Mutating a minibinder against an SRPBCC family protein

The target is an SRPBCC family protein, or possibly one domain of it. Its site is formed mostly by beta strands, where nonpolar side chains lie among polar and charged ones.

Target sequence: MQALKPDTLIRNPEGCKVVSRVEIAAPAAAVWNIVGNFAGFPVFIPALAHIDMTGSGVRSVRKKLFKDGNVVIEQLNSRDEQAMHMTWSLIYTSLNIGNLWAAMEVQVIDANHSRATWTIQAEPWEGGHEALPGFQAFLQGFADEAMGNVKNLLS

Starting minibinder, 91 residues: RTYNVFVKTFRYDDDDDEPEVVESIRIPEDVDPDDFIFELDEGSVDFEVDDDDDDGFITIRLLERTETDGDDTYRVQPVVVFVPVEDEEEE

Predicted starting complex, target first:
Amino acid sequence: MQALKPDTLIRNPEGCKVVSRVEIAAPAAAVWNIVGNFAGFPVFIPALAHIDMTGSGVRSVRKKLFKDGNVVIEQLNSRDEQAMHMTWSLIYTSLNIGNLWAAMEVQVIDANHSRATWTIQAEPWEGGHEALPGFQAFLQGFADEAMGNVKNLLS
Amino acid sequence: RTYNVFVKTFRYDDDDDEPEVVESIRIPEDVDPDDFIFELDEGSVDFEVDDDDDDGFITIRLLERTETDGDDTYRVQPVVVFVPVEDEEEE
């Protein structure tokens, strides 16, 4: 087997950061059971047809198949049950995304109220600097719809 | 079946659970997934494979390995994705 050779190293120093945050009238544990389930995002992202898992737990890989045929493959990097925080990174996608890192967090407000935050840092695969405004709008809209669905599920 | 092959390599520091992405490449040569898996088995490399669904994707998560760069030692974990070139099923 030949040694692997670099084809491309995707970096964009001017990539996007997106934050989507919702306050939910539900206990934090109930919110975390939904948004903290790495394999279960189709529950609040109806555009997903299903998720296939390779492995389990930290360093597991999810393959997200979208109903429109797009694919996203990601690794779970970290998960902290006490902090209700997890992170993941993009491995492969058919979408115009070159590199992506994300975090999901749930904060306790009180016994019956919590705040969920989805943070995404990413860069487009093509289009460079000119593509950034549309790329950011795409990610923000996607995250906002997903987080709104979480709020609706638990309201 | 022909595949486009992508590799993403994660690097871990001893003090940090959060990895860095240190490599994101497309393999320039054709790679047969059966030959690739055979080579892993020959090298006694532990891995996990997902290749049993209808979409034809094969994802191979390799066991973390240690690499040395000069005096520095790093833990790295490659993930290999075989993306099928679209085939016609009833043409």
């Amino acid at each position: 087997m030949q040694a692997l050779k670099p084809d491309t190293l995707i970096r964009n120093p001017e990539g996007c950061k997106v934050v989507s945050r919702v306050e939910i009238a539900a206990p934090a544990a109930a919110v975390w059971n939904i948004v903290g389930n790495f394999a279960g995002f189709p529950v609040f992202i109806p555009a997903l047809a299903h998720i296939d898992m390779t492995g389990s737990g930290v360093r597991s890989v999810r393959k997200k198949l979208f109903k429109d045929g797009n694919v996203v493959i990601e690794q779970l990097n970290s998960r902290d049950e006490q902090a209700m925080h997890m992170t993941w990174s993009l491995i492969y996608t058919s979408l115009n995304i070159g590199n992506l890192w994300a975090a999901m967090e749930v904060q306790v407000i009180d016994a019956n109220h919590s705040r969920a935050t989805w943070t995404i840092q990413a860069e487009p695969w093509e289009g460079g600097h000119e593509a950034l405004p549309g790329f950011q709008a795409f990610l923000q809209g996607f995250a906002d719809e997903a987080m709104g669905n979480v709020k609706n599920l638990l309201s | 079946r022909t595949y486009n092959v992508f590799v993403k390599t994660f690097r871990y520091d001893d003090d940090d659970d959060e990895p860095e992405v240190v490599e994101s490449i497309r393999i320039p040569e054709d790679v047969d997934p059966d030959d690739f898996i055979f080579e892993l088995d020959e090298g006694s490399v532990d891995f996990e494979v997902d290749d049993d669904d209808d979409d034809g994707f094969i994802t191979i998560r390799l066991l973390e390995r240690t690499e040395t760069d000069g005096d520095d030692t790093y833990r790295v974990q490659p993930v290999v994705v075989f993306v099928p070139v679209e085939d016609e099923e009833e043409e």

All structures and outcomes here are computed predictions, and none has been checked by experiment.

Residues belong to the binder unless marked as the target's. At the start, Phe6, Lys8, Phe10 and Tyr12 of strand 1 run from target Tyr92 and Ile91 toward target Gln75 and Arg59. Val79, Val81 and Val83 of strand 6 meet target Ile91, Ile73 and Tyr92, respectively. Each variant is made from the baseline, the best design so far, and compared with it.

Pro19 to Glu in a loop, with Glu23 to Val in strand 2, is computed to be strongly unfavorable. Pro19 rests against target Asn77 in the baseline, while Glu23 only grazes target Leu9. The variant has no reliable placement on the target. Losing proline's rigidity may loosen the loop, but the two mutations cannot be separated, and neither is kept.

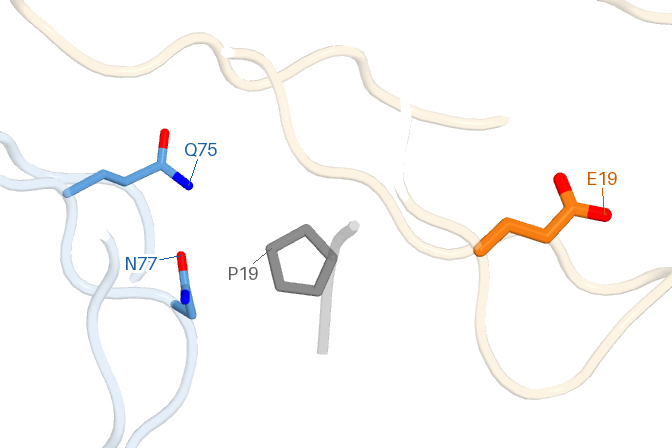
Pro19 to Glu on the baseline pose near target Gln75 and Asn77, with the old side chain gray, the new one orange and target residues blue. These views use one predicted model apiece and draw its polar contacts as dashes; some don't hold up in repeat predictions, and the text doesn't count them.

Glu20 to Gln and Ser24 to Asp in strand 2, with Asp54 to Pro in a loop, come out far ahead in the prediction. Gln20 and Asp24 only brush target Thr8 and Asn99, respectively. Pro54 lies against target His50, whereas Asp54 had no lasting partner. The pose shifts: Asp55 gains a hydrogen bond to target His50, Asp53 meets target Asp52, and Thr59 meets target Thr54. Proline plausibly stiffens this very acidic loop and eases its internal repulsion, though its contribution is not isolated. All three mutations enter the baseline.

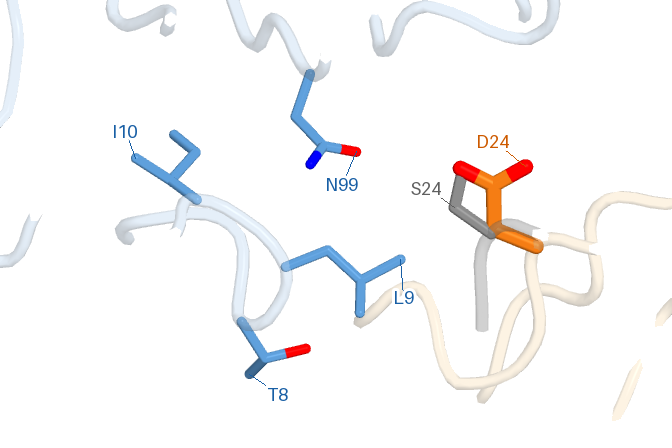
Ser24 to Asp, with target Thr8, Leu9, Ile10 and Asn99.

Val49 to Glu in strand 3, with the loop mutations Leu63 to Lys and Glu64 to Asp, is far inferior by the score. Of the original residues, only Glu64 has a steady target contact, a salt bridge to target Arg59. Aspartate might reach it less easily, and charging two nonpolar positions could disturb the binder's fold. No dependable pose emerges to test either idea, and the baseline stands.

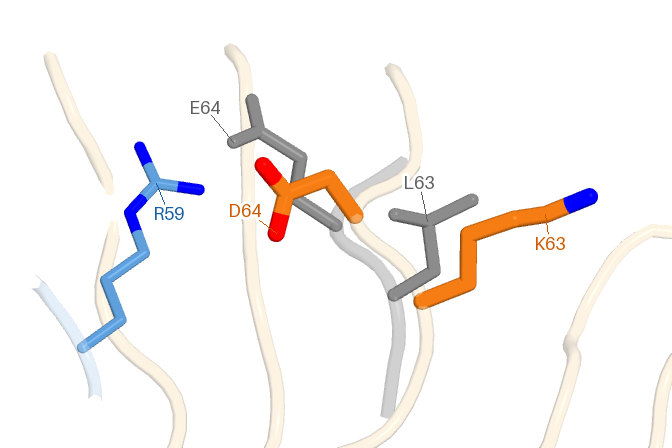
Glu64 to Asp and Leu63 to Lys on the baseline pose, with target Arg59.

Pro19 to Ile, Asp24 to Glu and Arg75 to Lys are together predicted to destabilize the complex greatly. Ile19 keeps the contact with target Asn77 and adds target Leu4, while Glu24 skims target Leu9. In strand 6, Lys75 no longer holds a positive charge near target Arg59. Apart from Glu18 losing its packing against target Trp101, these changes look harmless, so the contacts explain the drop poorly. The variant is discarded.

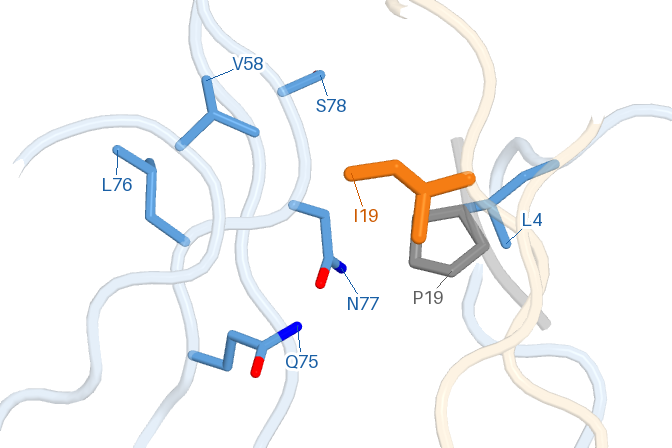
Pro19 to Ile, with target Leu4, Gln75, Asn77 and Ser78.

Val21 to Thr in strand 2, with Thr59 to Val in strand 4, comes out behind in the prediction. Position 21 trades nonpolar contact with target Leu9 for hydrogen bonds to target Asp7. Position 59 moves from target Thr54 and Val61 to target Ile73. Asp16 picks up target Lys5, but Asp55 loses its salt bridge to target Lys63, and packing against target Trp101 and Asp52 is lost. The new polar contacts apparently do not repay these losses, and the baseline stays.

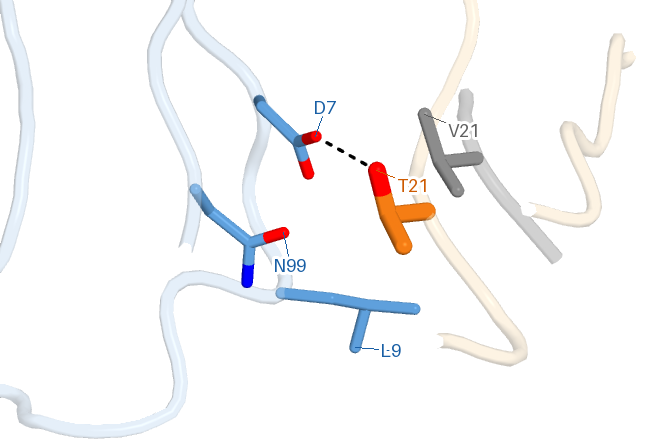
Val21 to Thr, with target Asp7, Leu9 and Asn99.

Tyr12 to Phe, with Asp17 to Asn in the following loop, is about level by the score. Without its hydroxyl, residue 12 gives up hydrogen bonds to target Arg59 and Gln75, but its ring lies against target Arg59 and Asn77. Asp17 hardly reached target Asn77, whereas Asn17 hydrogen-bonds to target Ser78 and, through its backbone, to target Thr87 and Trp101. Either the hydroxyl matters little or gains offset losses. Neither mutation is carried forward.

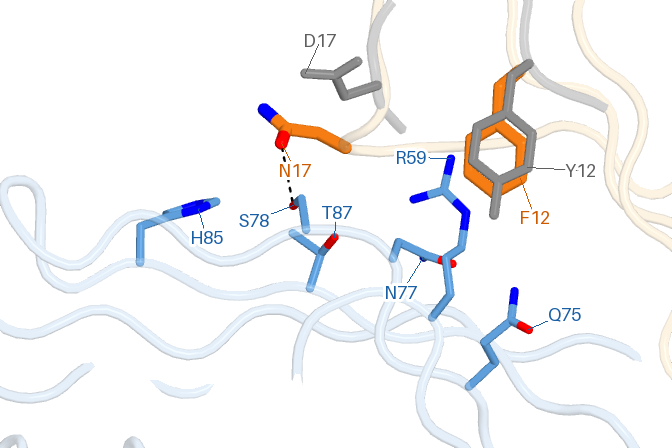
Asp17 to Asn and Tyr12 to Phe, with the old binder laid onto the new pose, near target Arg59, Gln75, Ser78 and Thr87.

Glu18 to Lys, Phe57 to Gln and Val79 to Asp are computed to be highly unfavorable as a set. In the baseline, Glu18 hydrogen-bonds to target Ser78, Thr87 and Trp101, the loop residue Phe57 covers target Lys63, Val71 and Ile73, and Val79 sits on target Ile91. The variant cannot be placed with confidence and is dropped. Polar groups facing that nonpolar surface are a likely cost, since they would shed water without gaining partners.

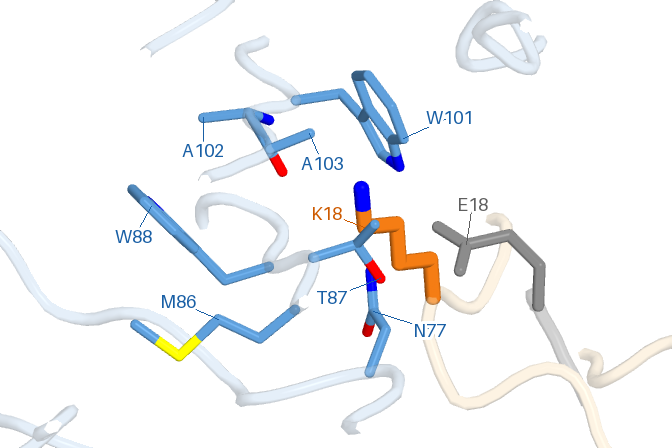
Glu18 to Lys on the baseline pose, with target Asn77, Thr87 and Trp101.

Phe10 to Leu with Pro19 to Asn comes out far behind in the prediction. Phe10 spans target Gln75, Ser89 and Ile91, which a smaller leucine may cover less well, although the variant's pose is too uncertain to show this. Glu, Ile and Asn at position 19 all occur in much poorer variants, suggesting a role for proline, but always alongside other mutations. The baseline is unchanged.

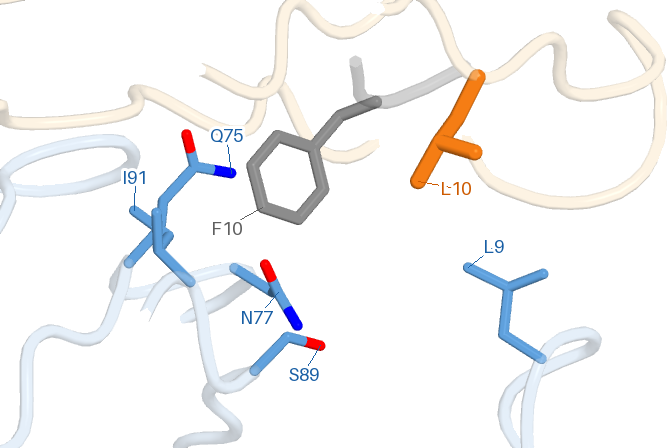
Phe10 to Leu on the baseline pose, with target Gln75, Ser89 and Ile91.

Asp53 to Glu with Val79 to Thr is predicted to destabilize the complex severely. Asp53 forms a salt bridge with target Lys63 while lying close to the like-charged target Asp52, a balance that extra length could upset. Threonine matches valine's shape but would bring a hydroxyl toward target Ile91. With no trustworthy pose, both explanations remain inferences, and the pair is set aside.

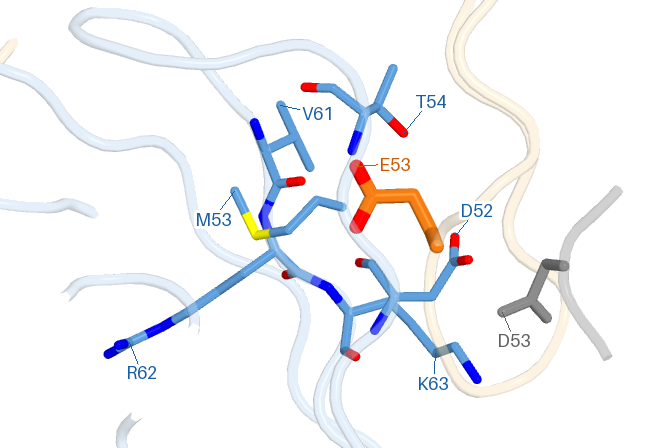
Asp53 to Glu on the baseline pose, with target Asp52, Thr54 and Lys63.

Phe57 to Gln with Arg61 to Asp is markedly inferior by the score. Arg61, in strand 4, stretches along target Thr54, Arg59 and Val61 and hydrogen-bonds to the backbone of target Arg59. Aspartate has neither that reach nor arginine's hydrogen-bond donors, and glutamine removes the ring over target Val71 and Ile73. Either loss could matter. The variant finds no convincing pose and is not kept.

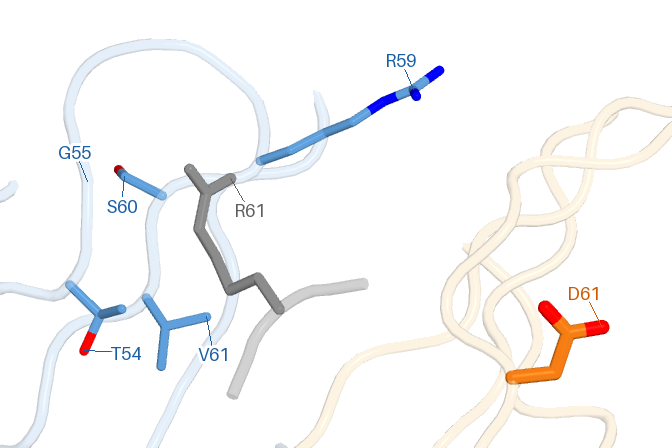
Arg61 to Asp on the baseline pose, with target Thr54, Arg59 and Val61.

Asp17 to Gln with Glu18 to Tyr is computed to be favorable. The hydrogen bonds of Glu18 disappear, but the backbone of Gln17 now bonds to target Thr87 and Trp101. Gln17 also leans on target Thr87, and Tyr18 rests against target Trp101. The loop seems to divide the work, with backbone satisfying polar groups and an aromatic ring covering the indole. Asn17 made the same backbone bonds without a net gain, so they may not suffice alone. Both mutations join the baseline.

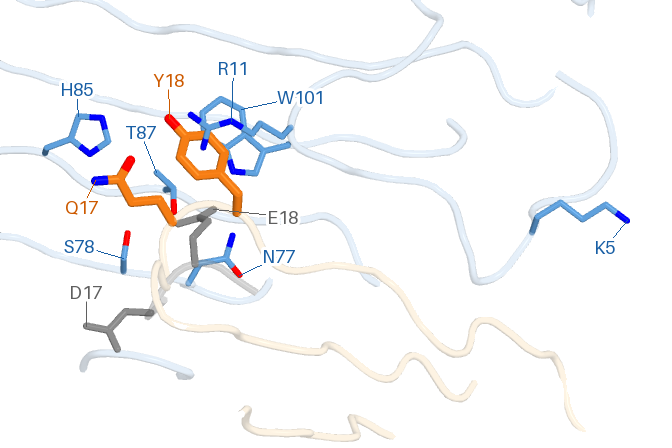
Glu18 to Tyr and Asp17 to Gln, with target Ser78, Thr87 and Trp101.

Asp16 to Gly, Asp55 to Glu and Val81 to His come out far behind in the prediction. The two loop aspartates form salt bridges in the baseline, Asp16 to target Arg59 and Asp55 to target Lys63, and Asp55 also bonds to target His50. Glycine removes one charge, glutamate repositions the other, and histidine is larger and more polar than the valine on target Ile73. The pose is unresolved, leaving the cause open and the baseline in place.

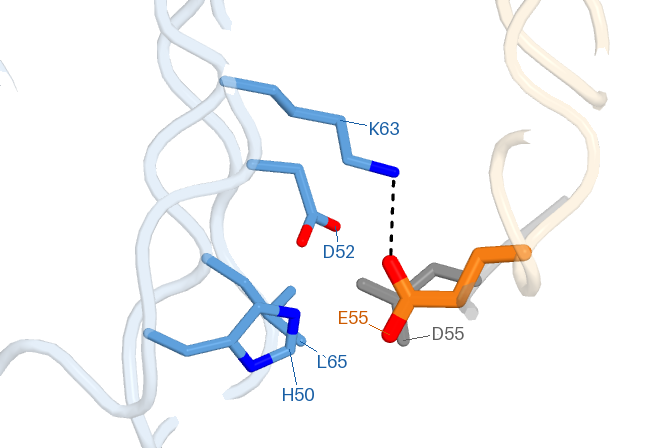
Asp55 to Glu, with target His50, Asp52, Lys63 and Leu65.

Asp16 to Trp, Asp50 to Thr and Val81 to Tyr are predicted to destabilize the complex strongly. Asp50, in strand 3, touches target Thr54 near target Asp52, so neutralizing it could relieve repulsion. Any relief is presumably outweighed by removing the charge at 16 or crowding target Ile73 with a large ring. No reliable placement is available to tell, and the variant is dropped.

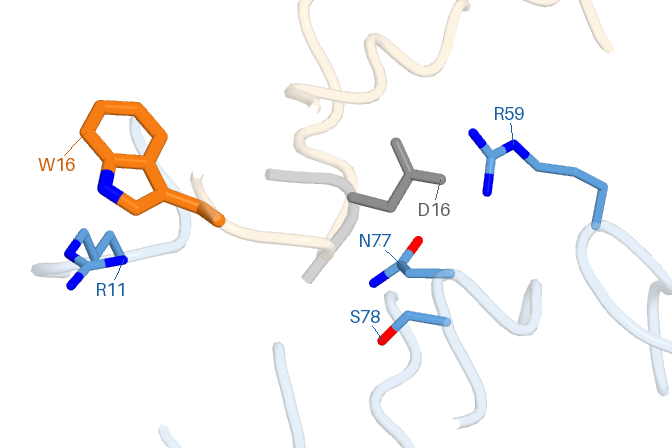
Asp16 to Trp on the baseline pose, with target Arg11, Arg59, Asn77 and Ser78.

Gln20 to Ile, Asp50 to Lys and Glu64 to Trp give a design far inferior by the score. Ile20 gains contact with target Thr8, but Lys50 leaves target Thr54 without pairing with target Asp52. Trp64 lies against target Arg59 in place of a salt bridge, and the Asp16 bridge to that arginine also goes, as does a Tyr12 hydrogen bond to target Asn77. Added nonpolar contact seems a poor substitute for these polar pairings. The baseline holds.

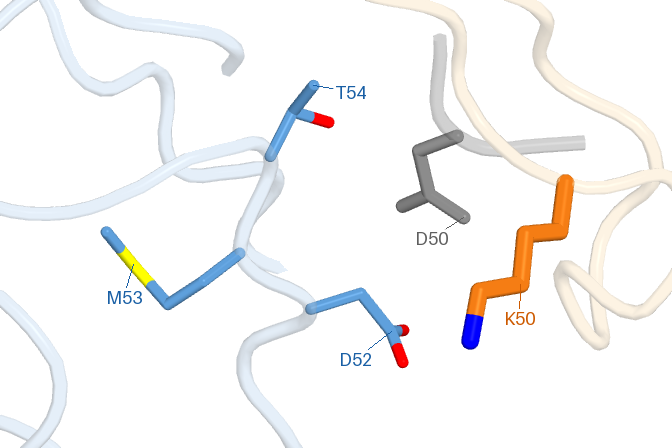
Asp50 to Lys, with target Asp52, Met53 and Thr54.

Asp16 to Gly with Phe57 to Ile is computed to be very unfavorable. Gly16 loses the bridge to target Arg59, and Ile57 only grazes target Lys63 and Ile73 while missing target Val71. Lys8 gains a hydrogen bond to target Asn99, but Asp55 loses its bond to target His50 and Gln17 its packing on target Thr87. Nonpolar character alone may be insufficient at 57, though the glycine confounds that reading. Neither mutation is retained.

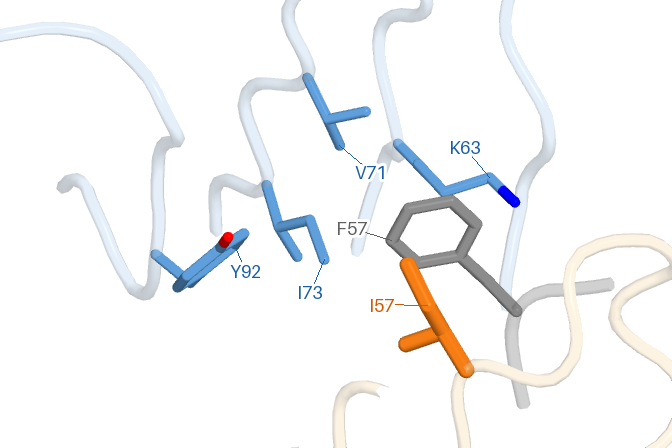
Phe57 to Ile, with target Lys63, Val71, Ile73 and Tyr92.

Asp16 to Glu with Gln17 to Met comes out roughly even in the prediction. Glu16 preserves the salt bridge to target Arg59. Met17 still lies on target Thr87 and keeps the backbone bonds to target Thr87 and Trp101. This fits a loop that relies on charge at 16 and mostly on backbone at 17. The baseline keeps Asp16 and Gln17.

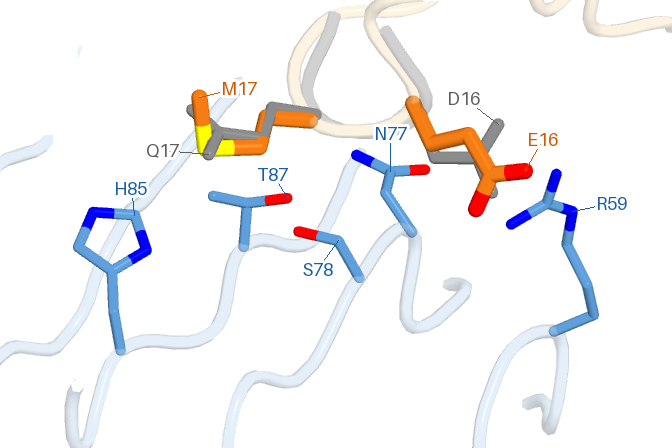
Gln17 to Met and Asp16 to Glu, with target Arg59, Ser78 and Thr87.

Tyr12 to Gln with Asp50 to Ser is predicted to destabilize the complex substantially. Ser50 gains a hydrogen bond to target Thr54, but Gln12 holds none of tyrosine's contacts with target Arg59, Gln75 and Asn77. The binder shifts: Asp16 and Gln17 turn toward target Lys5 and Gln2, losing their bonds to target Arg59 and Thr87, and Lys8 releases the backbone of target Leu90. Since the Phe12 variant was tolerated, loss of the ring is the likelier cause. The variant is not adopted.

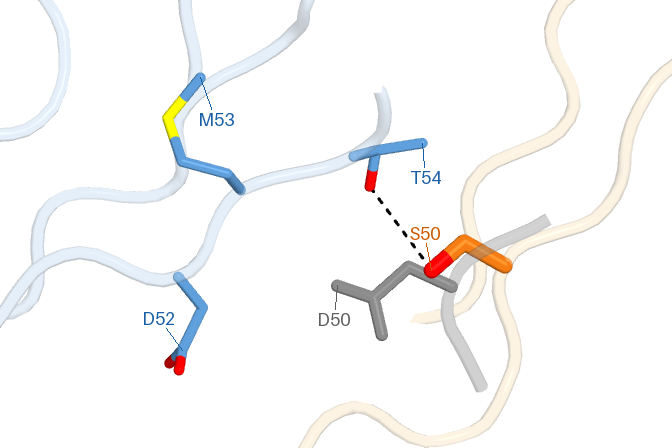
Asp50 to Ser, with target Asp52, Met53 and Thr54.

The best design overall carries Asp17 to Gln, Glu18 to Tyr, Glu20 to Gln, Ser24 to Asp and Asp54 to Pro. It is far superior to the start by the score, and its interface is predicted with confidence.

Final sequence: RTYNVFVKTFRYDDDDQYPQVVEDIRIPEDVDPDDFIFELDEGSVDFEVDDDDPDGFITIRLLERTETDGDDTYRVQPVVVFVPVEDEEEE

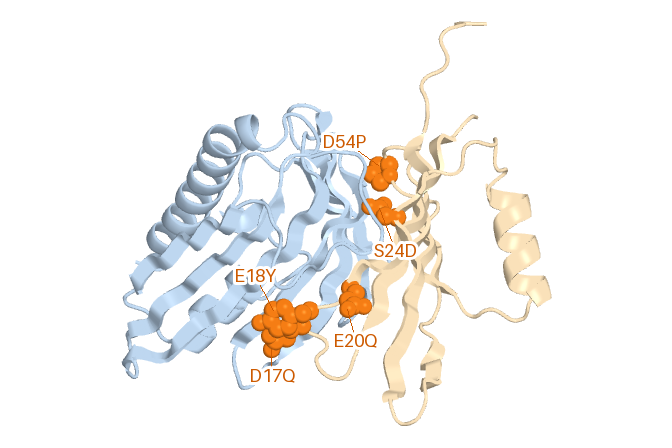
The whole final complex, with the target pale blue, the binder pale orange and side chains that differ from the start as orange spheres.

Because every variant combines mutations, the preferences at single positions are inferred. The predictions favor a nonpolar center, with Phe6, Phe10, Phe57 and compact valines at 79, 81 and 83 covering target Val71, Ile73, Ile91 and Tyr92. Around it, they favor an aromatic ring at 12, acids at 16 and 64 for target Arg59, a long Arg61 reaching that residue's backbone, and aspartates at 53 and 55 for target Lys63. In the loops, they favor Pro54 against target His50, Pro19 against target Asn77, and Tyr18 on target Trp101, with backbone hydrogen bonds from a more tolerant position 17. They weigh against polar or oversized replacements for Val79 and Val81, removing the rings at 10, 12 or 57, and trading the salt bridges to target Arg59 for bulk or flexibility.